The target is a Bacillaceae 1-acyl-sn-glycerol-3-phosphate acyltransferase, an enzyme of phospholipid synthesis. The site lies mainly along a helix near its C-terminus, and the binder is a 115-residue nanobody.

Target: MKTLGIYIYATWIVILTIPKLWKVKKIPDDSYSDKARQIYHIPAQVSQKVIIKTKSNVNVRGEENLIDQPVLFVANHQSLFDILLLLGYLDKPIGFIAKAEIKKLPIISSWMKQMKCVFIDRSNRRAALKVIDDSIESLRSGQSIVLFPEGTRNDGQSLKPFKPGSLRVGMRSEVPIIPIAINGTHNMYERNGNKIKPTQLTLSIGKPIYKEEYANLKSQQLASELQERINMMLNNK

Starting nanobody: EVQLVESGGGLVQAGESLRLSCAASGSTDSGYTVGWYRQPPGKQREGVAAIFDSGSTLYAESVKGRFAISKANAKNTVYLQMNSLRPEDTAVYYCKVNHGGRLYWGQGTQVTVSS

The predicted pose of the binder on its target:
């Protein structure tokens, strides 16, 4: 009942963004960093409003670790609501990697294009290579990208192994890599049979790992380091 | 695989120091991260410190400036130097290794700090 009301509300406020979307489409892409700074507050406010409707509390830690340049964010993934938490409370322009099926959603897909999100078609191996190249292109255009290296959502209790191949995006683009720990979203939703329960949510922002720190690591070593950094933040509430 | 042995725990008075050791066996040297965790009485396990292959270190805010983590690569051993101990540092301390995405935990060593 309450959960359905939140979905209806979320759908409604996304529809209400259409006038702003038309204005955003007119902003030139020639300096995307400037465009991103102008527009990111819109999906952020939508995301915040949806989270507020859940009556959950959000605690953000480590905001001082954010830097004013494109970065690869590496986050654990435990809930459908993780994307809303990131959009609403990270306070930085970000893009995501999304399934190609999302292109069918007219308002959402248009926003994702404006945010330089990357779409994956899982039908072949060349599509996987294209995702890496497209993600690097988005980073070089001035957009930060969020990566969920577990591949699938975890159970909210423990991390799944990080897939080292996915970290190639950060290593090849040579951007700073910032670990993000997300806690509480699984307890808010999936743990309750997909029914929203007010919960303490925490978004923890770790220290950047710069190119000179990871340049001599193999992707497996970097994956292990990122997983431990995130696990430490998850265990320090 | 990797086997972990913690040592160095015990009973000390507030303000004193202890040095914990985590010796890893069955692994040689490549690609692992070592973390220290602790479980205070009646509380959830919490992270304390970590040292990475890059040489970087990470500390919980509650122990920063008092605890120091280091590696002795020739012995496959990681140390946690705990200075200026407080009663709230009382916990079972666990060593954790992430090697190739596989997680290994030690059995734990008790640290008790009396006032």

Numbering is sequential along each chain, not an antibody scheme, and every residue named above 115 is the target's; the rest are the nanobody's. Structures and binding effects alike are model predictions, and experiments might disagree.

Initially, Thr33, Tyr37, Phe52 and Lys96 surround the target's Glu228, while Leu58 rests against Arg229 and Met232. Each candidate is compared with the baseline, the best design so far.

## Candidate 1

Does p.Gly31Ile strengthen, weaken or preserve binding?

Prediction: It strengthens binding, by this estimate, and becomes the baseline.

In CDR1, Gly31 grazes Gln221 and Ser224. Isoleucine finds no lasting partner, and Ser54 loses its hydrogen bond to Glu225, so the contacts leave this gain unexplained.

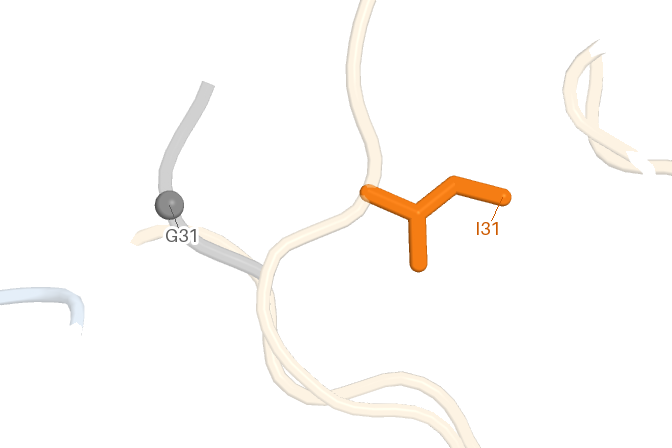
The p.Gly31Ile swap (old gray, new orange), with the old binder overlaid on the new pose and no target residue (otherwise blue) near enough to draw. Dashes in these pictures mark polar contacts in a single prediction; some don't hold up in repeat predictions, and the text doesn't count them.

## Candidate 2

Does p.Tyr32Phe make the nanobody stickier?

Prediction: No, about equally sticky. The baseline stays.

Without its hydroxyl, this CDR1 ring leaves Gln221, while Ser54 regains its hydrogen bond to Glu225. The two effects may cancel.

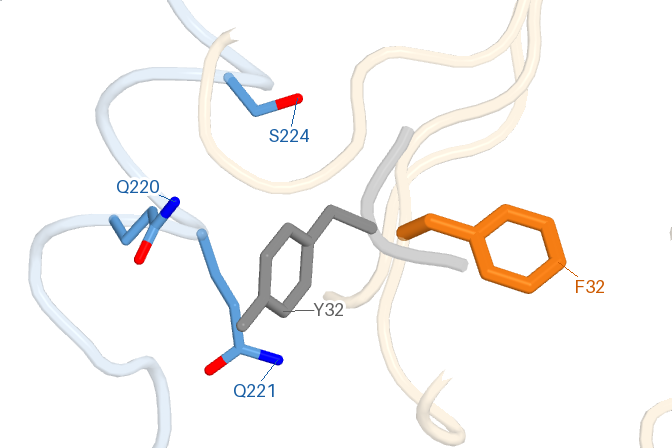
The p.Tyr32Phe swap beside target Gln220, Gln221 and Ser224.

## Candidate 3

How does p.Phe52Tyr affect complex formation?

Prediction: It is strongly disfavoured.

In CDR2, Phe52 lies against Glu225, Glu228 and Arg229. With tyrosine, no reliable binding arrangement emerges, perhaps because the hydroxyl is costly to bury there.

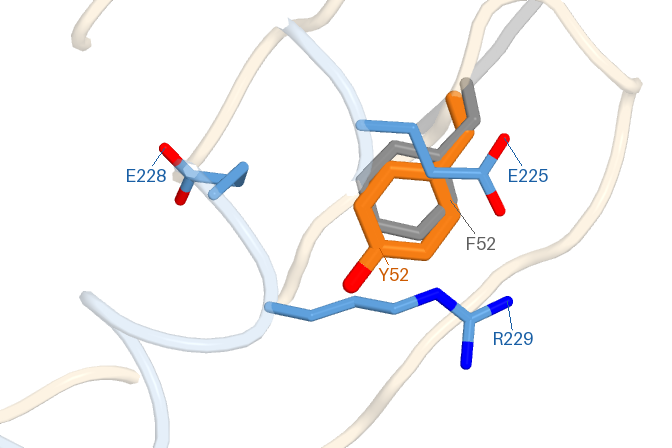
The p.Phe52Tyr swap beside target Glu225, Glu228 and Arg229.

## Candidate 4

Do p.Tyr32Trp, p.Gly35Ile, p.Ser56Arg and p.Leu58Tyr strengthen, weaken or preserve binding?

Prediction: They weaken it greatly.

All four add bulk, including where Gly35 skims Glu228 and Leu58 meets Arg229 and Met232. Crowding is plausible, but the nanobody cannot be placed reliably and no single swap can be blamed.

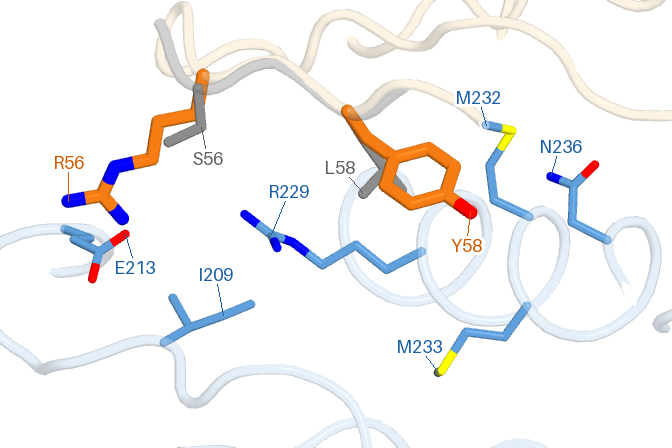
The p.Ser56Arg and p.Leu58Tyr swaps, overlaid on the earlier pose, near target Glu213, Arg229 and Met232.

## Candidate 5

Does p.Leu58Ala make the nanobody stickier?

Prediction: No, far less sticky.

No convincing complex forms in the model. Alanine is probably too short to replace leucine's hydrophobic contact with Met232 and the carbon stem of Arg229.

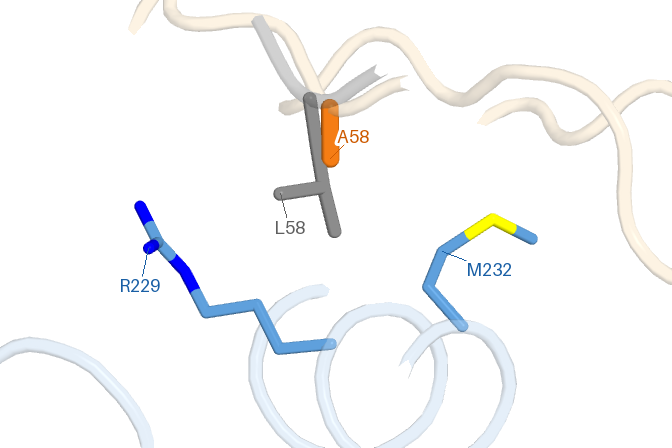
The p.Leu58Ala swap beside target Arg229 and Met232.

## Candidate 6

How do p.Thr33Leu, p.Asp53Glu, p.Ser54Ala and p.Asn98Arg affect complex formation?

Prediction: It is disfavoured.

In the baseline, Thr33 hydrogen-bonds to Ser224 and Asn98 to Gln227, Asp53 meets Gln221, and Ser54 is peripheral. Disturbing these polar contacts may matter, but the new arrangement is too uncertain to tell.

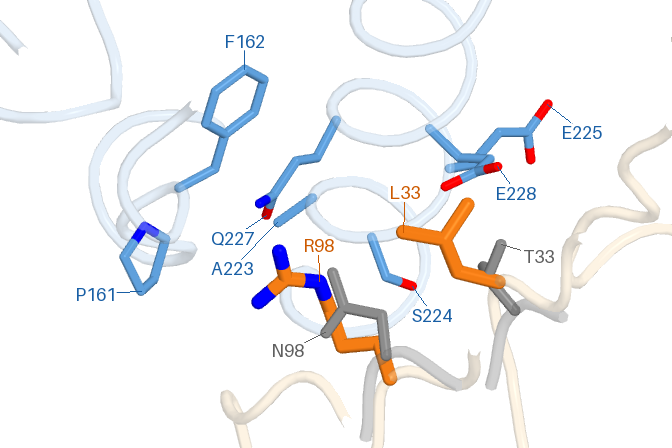
The p.Asn98Arg and p.Thr33Leu swaps, overlaid on the earlier pose, near target Ser224, Gln227 and Glu228.

## Candidate 7

Do p.Ser56Arg and p.Leu103Asp strengthen, weaken or preserve binding?

Prediction: They strengthen it greatly, and both join the baseline.

Ser56 only brushes Glu213 and Arg229. The longer, positive arginine hydrogen-bonds to Glu213's backbone and forms a salt bridge with Glu225, despite Arg229's like charge nearby. CDR3 position 103 remains marginal, near Gln227. Elsewhere, Tyr32 gains Gln220 and Ser224, while Asn98 stops packing against Ser224. Arginine's contacts could explain the gain, though neither swap is tested alone.

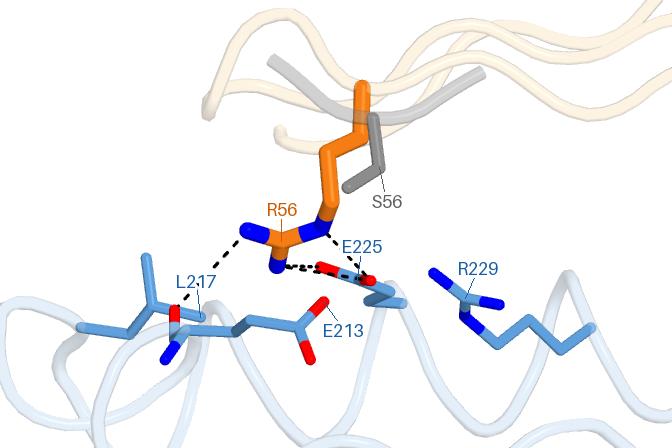
The p.Ser56Arg swap beside target Glu213, Glu225 and Arg229.

## Candidate 8

Do p.Thr33Asp, p.Ser54Asn, p.Arg56His and p.Asp103Ala make the nanobody stickier?

Prediction: No, far less sticky.

There is no dependable structure to inspect. Histidine, shorter and mostly neutral, probably forfeits the Glu225 salt bridge, and Asp33 may repel Glu228. The other two positions had little contact to lose.

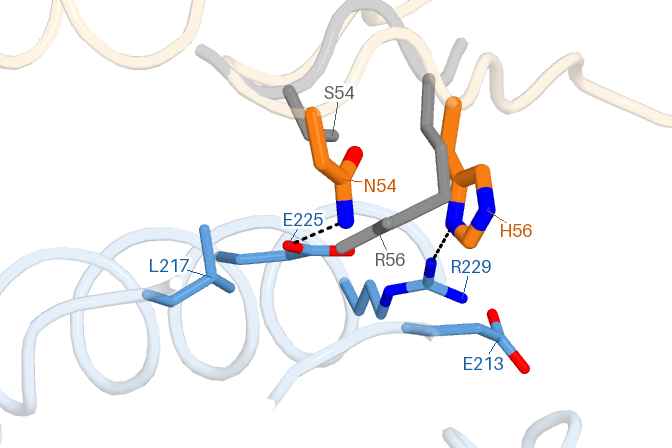
The p.Arg56His and p.Ser54Asn swaps near target Glu213, Glu225 and Arg229.

## Candidate 9

How does p.Val34Thr affect complex formation?

Prediction: It is favoured, and the swap is kept.

Neither residue holds a target contact, so the effect looks indirect, perhaps a shift in CDR1. Thr33 gains Glu225, and Tyr37 packs against and hydrogen-bonds to Asn231. In exchange, Tyr37 loses packing with Glu228 and Asn235, and Tyr32 with Ser224.

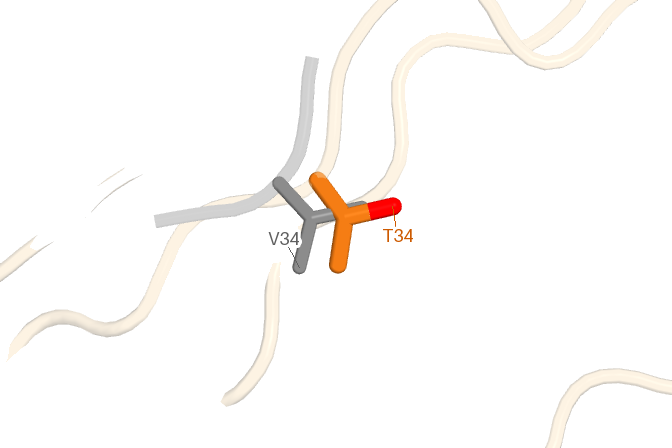
The p.Val34Thr swap, with no target residue near enough to draw.

## Candidate 10

Do p.Tyr32Phe, p.Thr33Gln, p.Ala50Val and p.Gly101Ser strengthen, weaken or preserve binding?

Prediction: They weaken it sharply.

Gln33 keeps the Ser224 hydrogen bond but loses threonine's packing along Ser224, Glu225 and Glu228. Position 32 releases Gln220, position 50 trades Glu228 for Met232, and position 101 stays marginal. Tyr37 also leaves Asn231. Thinner packing overall is a likely cause.

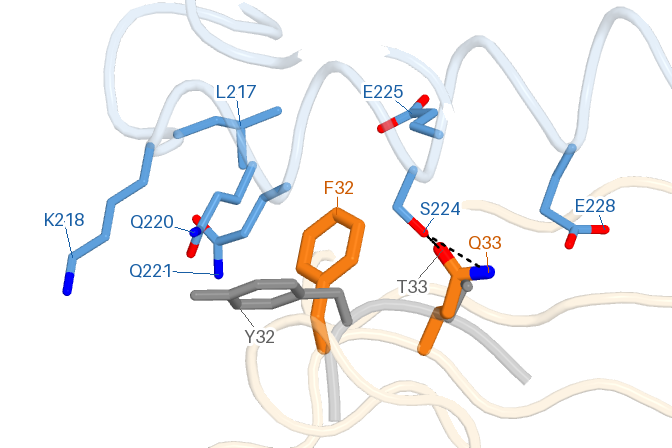
The p.Thr33Gln and p.Tyr32Phe swaps near target Gln221, Ser224 and Glu228.

## Candidate 11

Do p.Tyr32Phe, p.Thr33Ile, p.Ser54Asp and p.Gly101Glu make the nanobody stickier?

Prediction: Yes, stickier. All four enter the baseline.

Phe32 keeps Gln221 and trades Gln220 for hydrophobic Leu217, while Glu101 settles against Gln220. Ile33 lies on Ser224 and Glu228 without threonine's hydrogen bond, and Asp54 has no steady partner. Tyr37 gains packing with Glu228 and Met232, and Arg56 renews its Glu225 salt bridge. Together these apparently outweigh Phe52 leaving Glu228 and Arg229, and Gly47 losing a backbone hydrogen bond to Asn235.

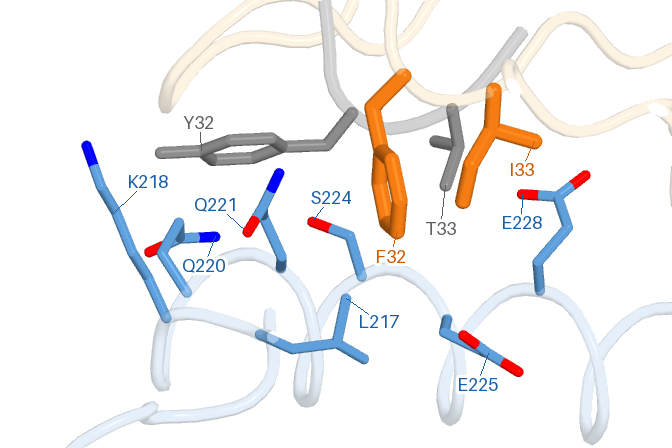
The p.Thr33Ile and p.Tyr32Phe swaps near target Leu217, Gln221, Ser224 and Glu228.

## Candidate 12

How do p.Phe52His and p.Lys96Leu affect complex formation?

Prediction: It is strongly disfavoured.

Leucine cannot replace Lys96's salt bridge with Glu228, and histidine offers Glu225 a smaller, more polar ring. Either could explain why the model finds no trustworthy fit.

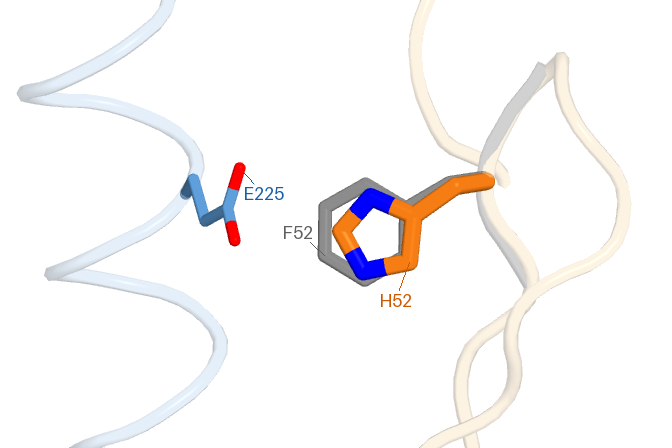
The p.Phe52His swap, overlaid on the earlier pose, beside target Glu225.

## Candidate 13

Does p.Ile33Thr strengthen, weaken or preserve binding?

Prediction: It weakens binding greatly, by this estimate.

Threonine restores the Ser224 hydrogen bond, and Gly47 and Phe52 recover Asn235 and Glu228, respectively. However, Phe32 trades Leu217 for Gln220, and Tyr37 loses packing with Glu228 and Met232. This lone reversal shows that Ile33 matters in this baseline, possibly by positioning its aromatic neighbours.

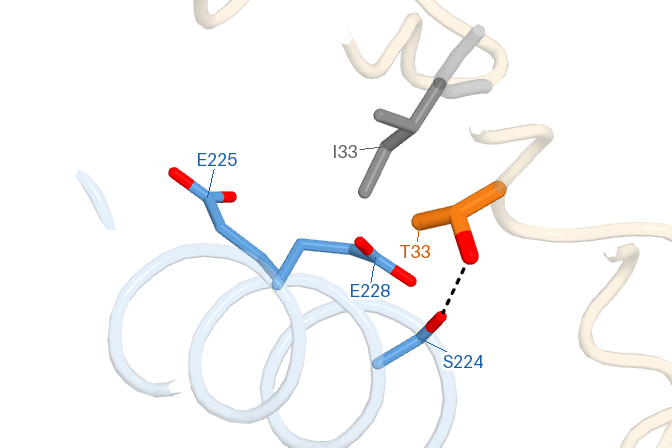
The p.Ile33Thr swap beside target Ser224, Glu225 and Glu228.

## Candidate 14

Do p.Phe32His, p.Ile33Ser, p.Arg56Lys and p.Glu101Gly make the nanobody stickier?

Prediction: No, far less sticky.

Ser33 hydrogen-bonds to Ser224, and Lys56 forms salt bridges with Glu213 and Glu225. But position 32 loses Leu217, position 101 loses Gln220, and neither position 33 nor Tyr37 still packs against Glu228. The added polar contacts seem unable to repay the lost packing.

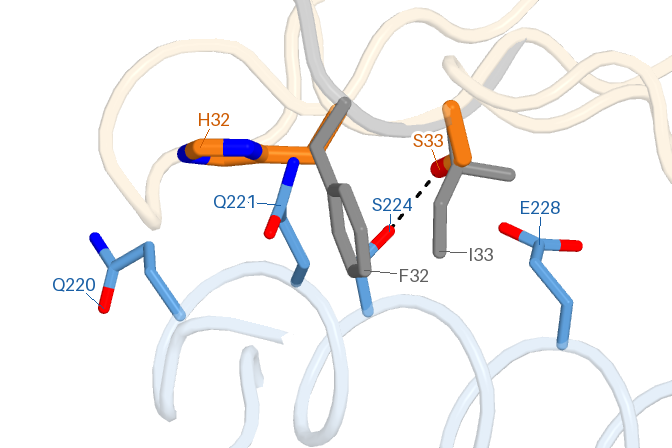
The p.Phe32His and p.Ile33Ser swaps, with the old binder overlaid on the new pose, near target Gln220, Gln221, Ser224 and Glu228.

## What this target wants

Candidate 11 is the best overall, predicted to bind far better than the start. It carries p.Gly31Ile, p.Tyr32Phe, p.Thr33Ile, p.Val34Thr, p.Ser54Asp, p.Ser56Arg, p.Gly101Glu and p.Leu103Asp.

Final nanobody: EVQLVESGGGLVQAGESLRLSCAASGSTDSIFITGWYRQPPGKQREGVAAIFDDGRTLYAESVKGRFAISKANAKNTVYLQMNSLRPEDTAVYYCKVNHGERDYWGQGTQVTVSS

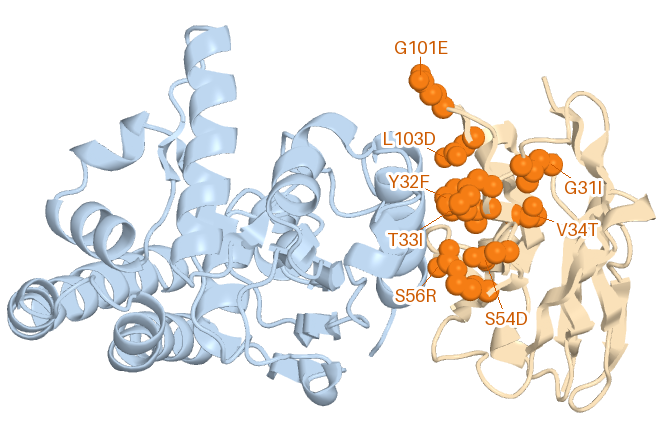
The final complex, with the target pale blue, the nanobody pale orange and changed side chains as orange spheres.

The predictions favour close packing along this polar helix: Phe32 against Leu217 and Gln221, branched hydrophobic Ile33 against Ser224 and Glu228, Phe52 against Glu225, and Tyr37 and Leu58 against Glu228 and Met232. They also favour positive partners for the glutamates, Arg56 for Glu225 and Lys96 for Glu228, though neither is tested alone. Ile31 and Thr34 appear to help indirectly.

By the same predictions, avoid adding a hydroxyl to Phe52, trimming Leu58 to alanine, or trading Ile33 for a small polar residue, even when that buys a hydrogen bond.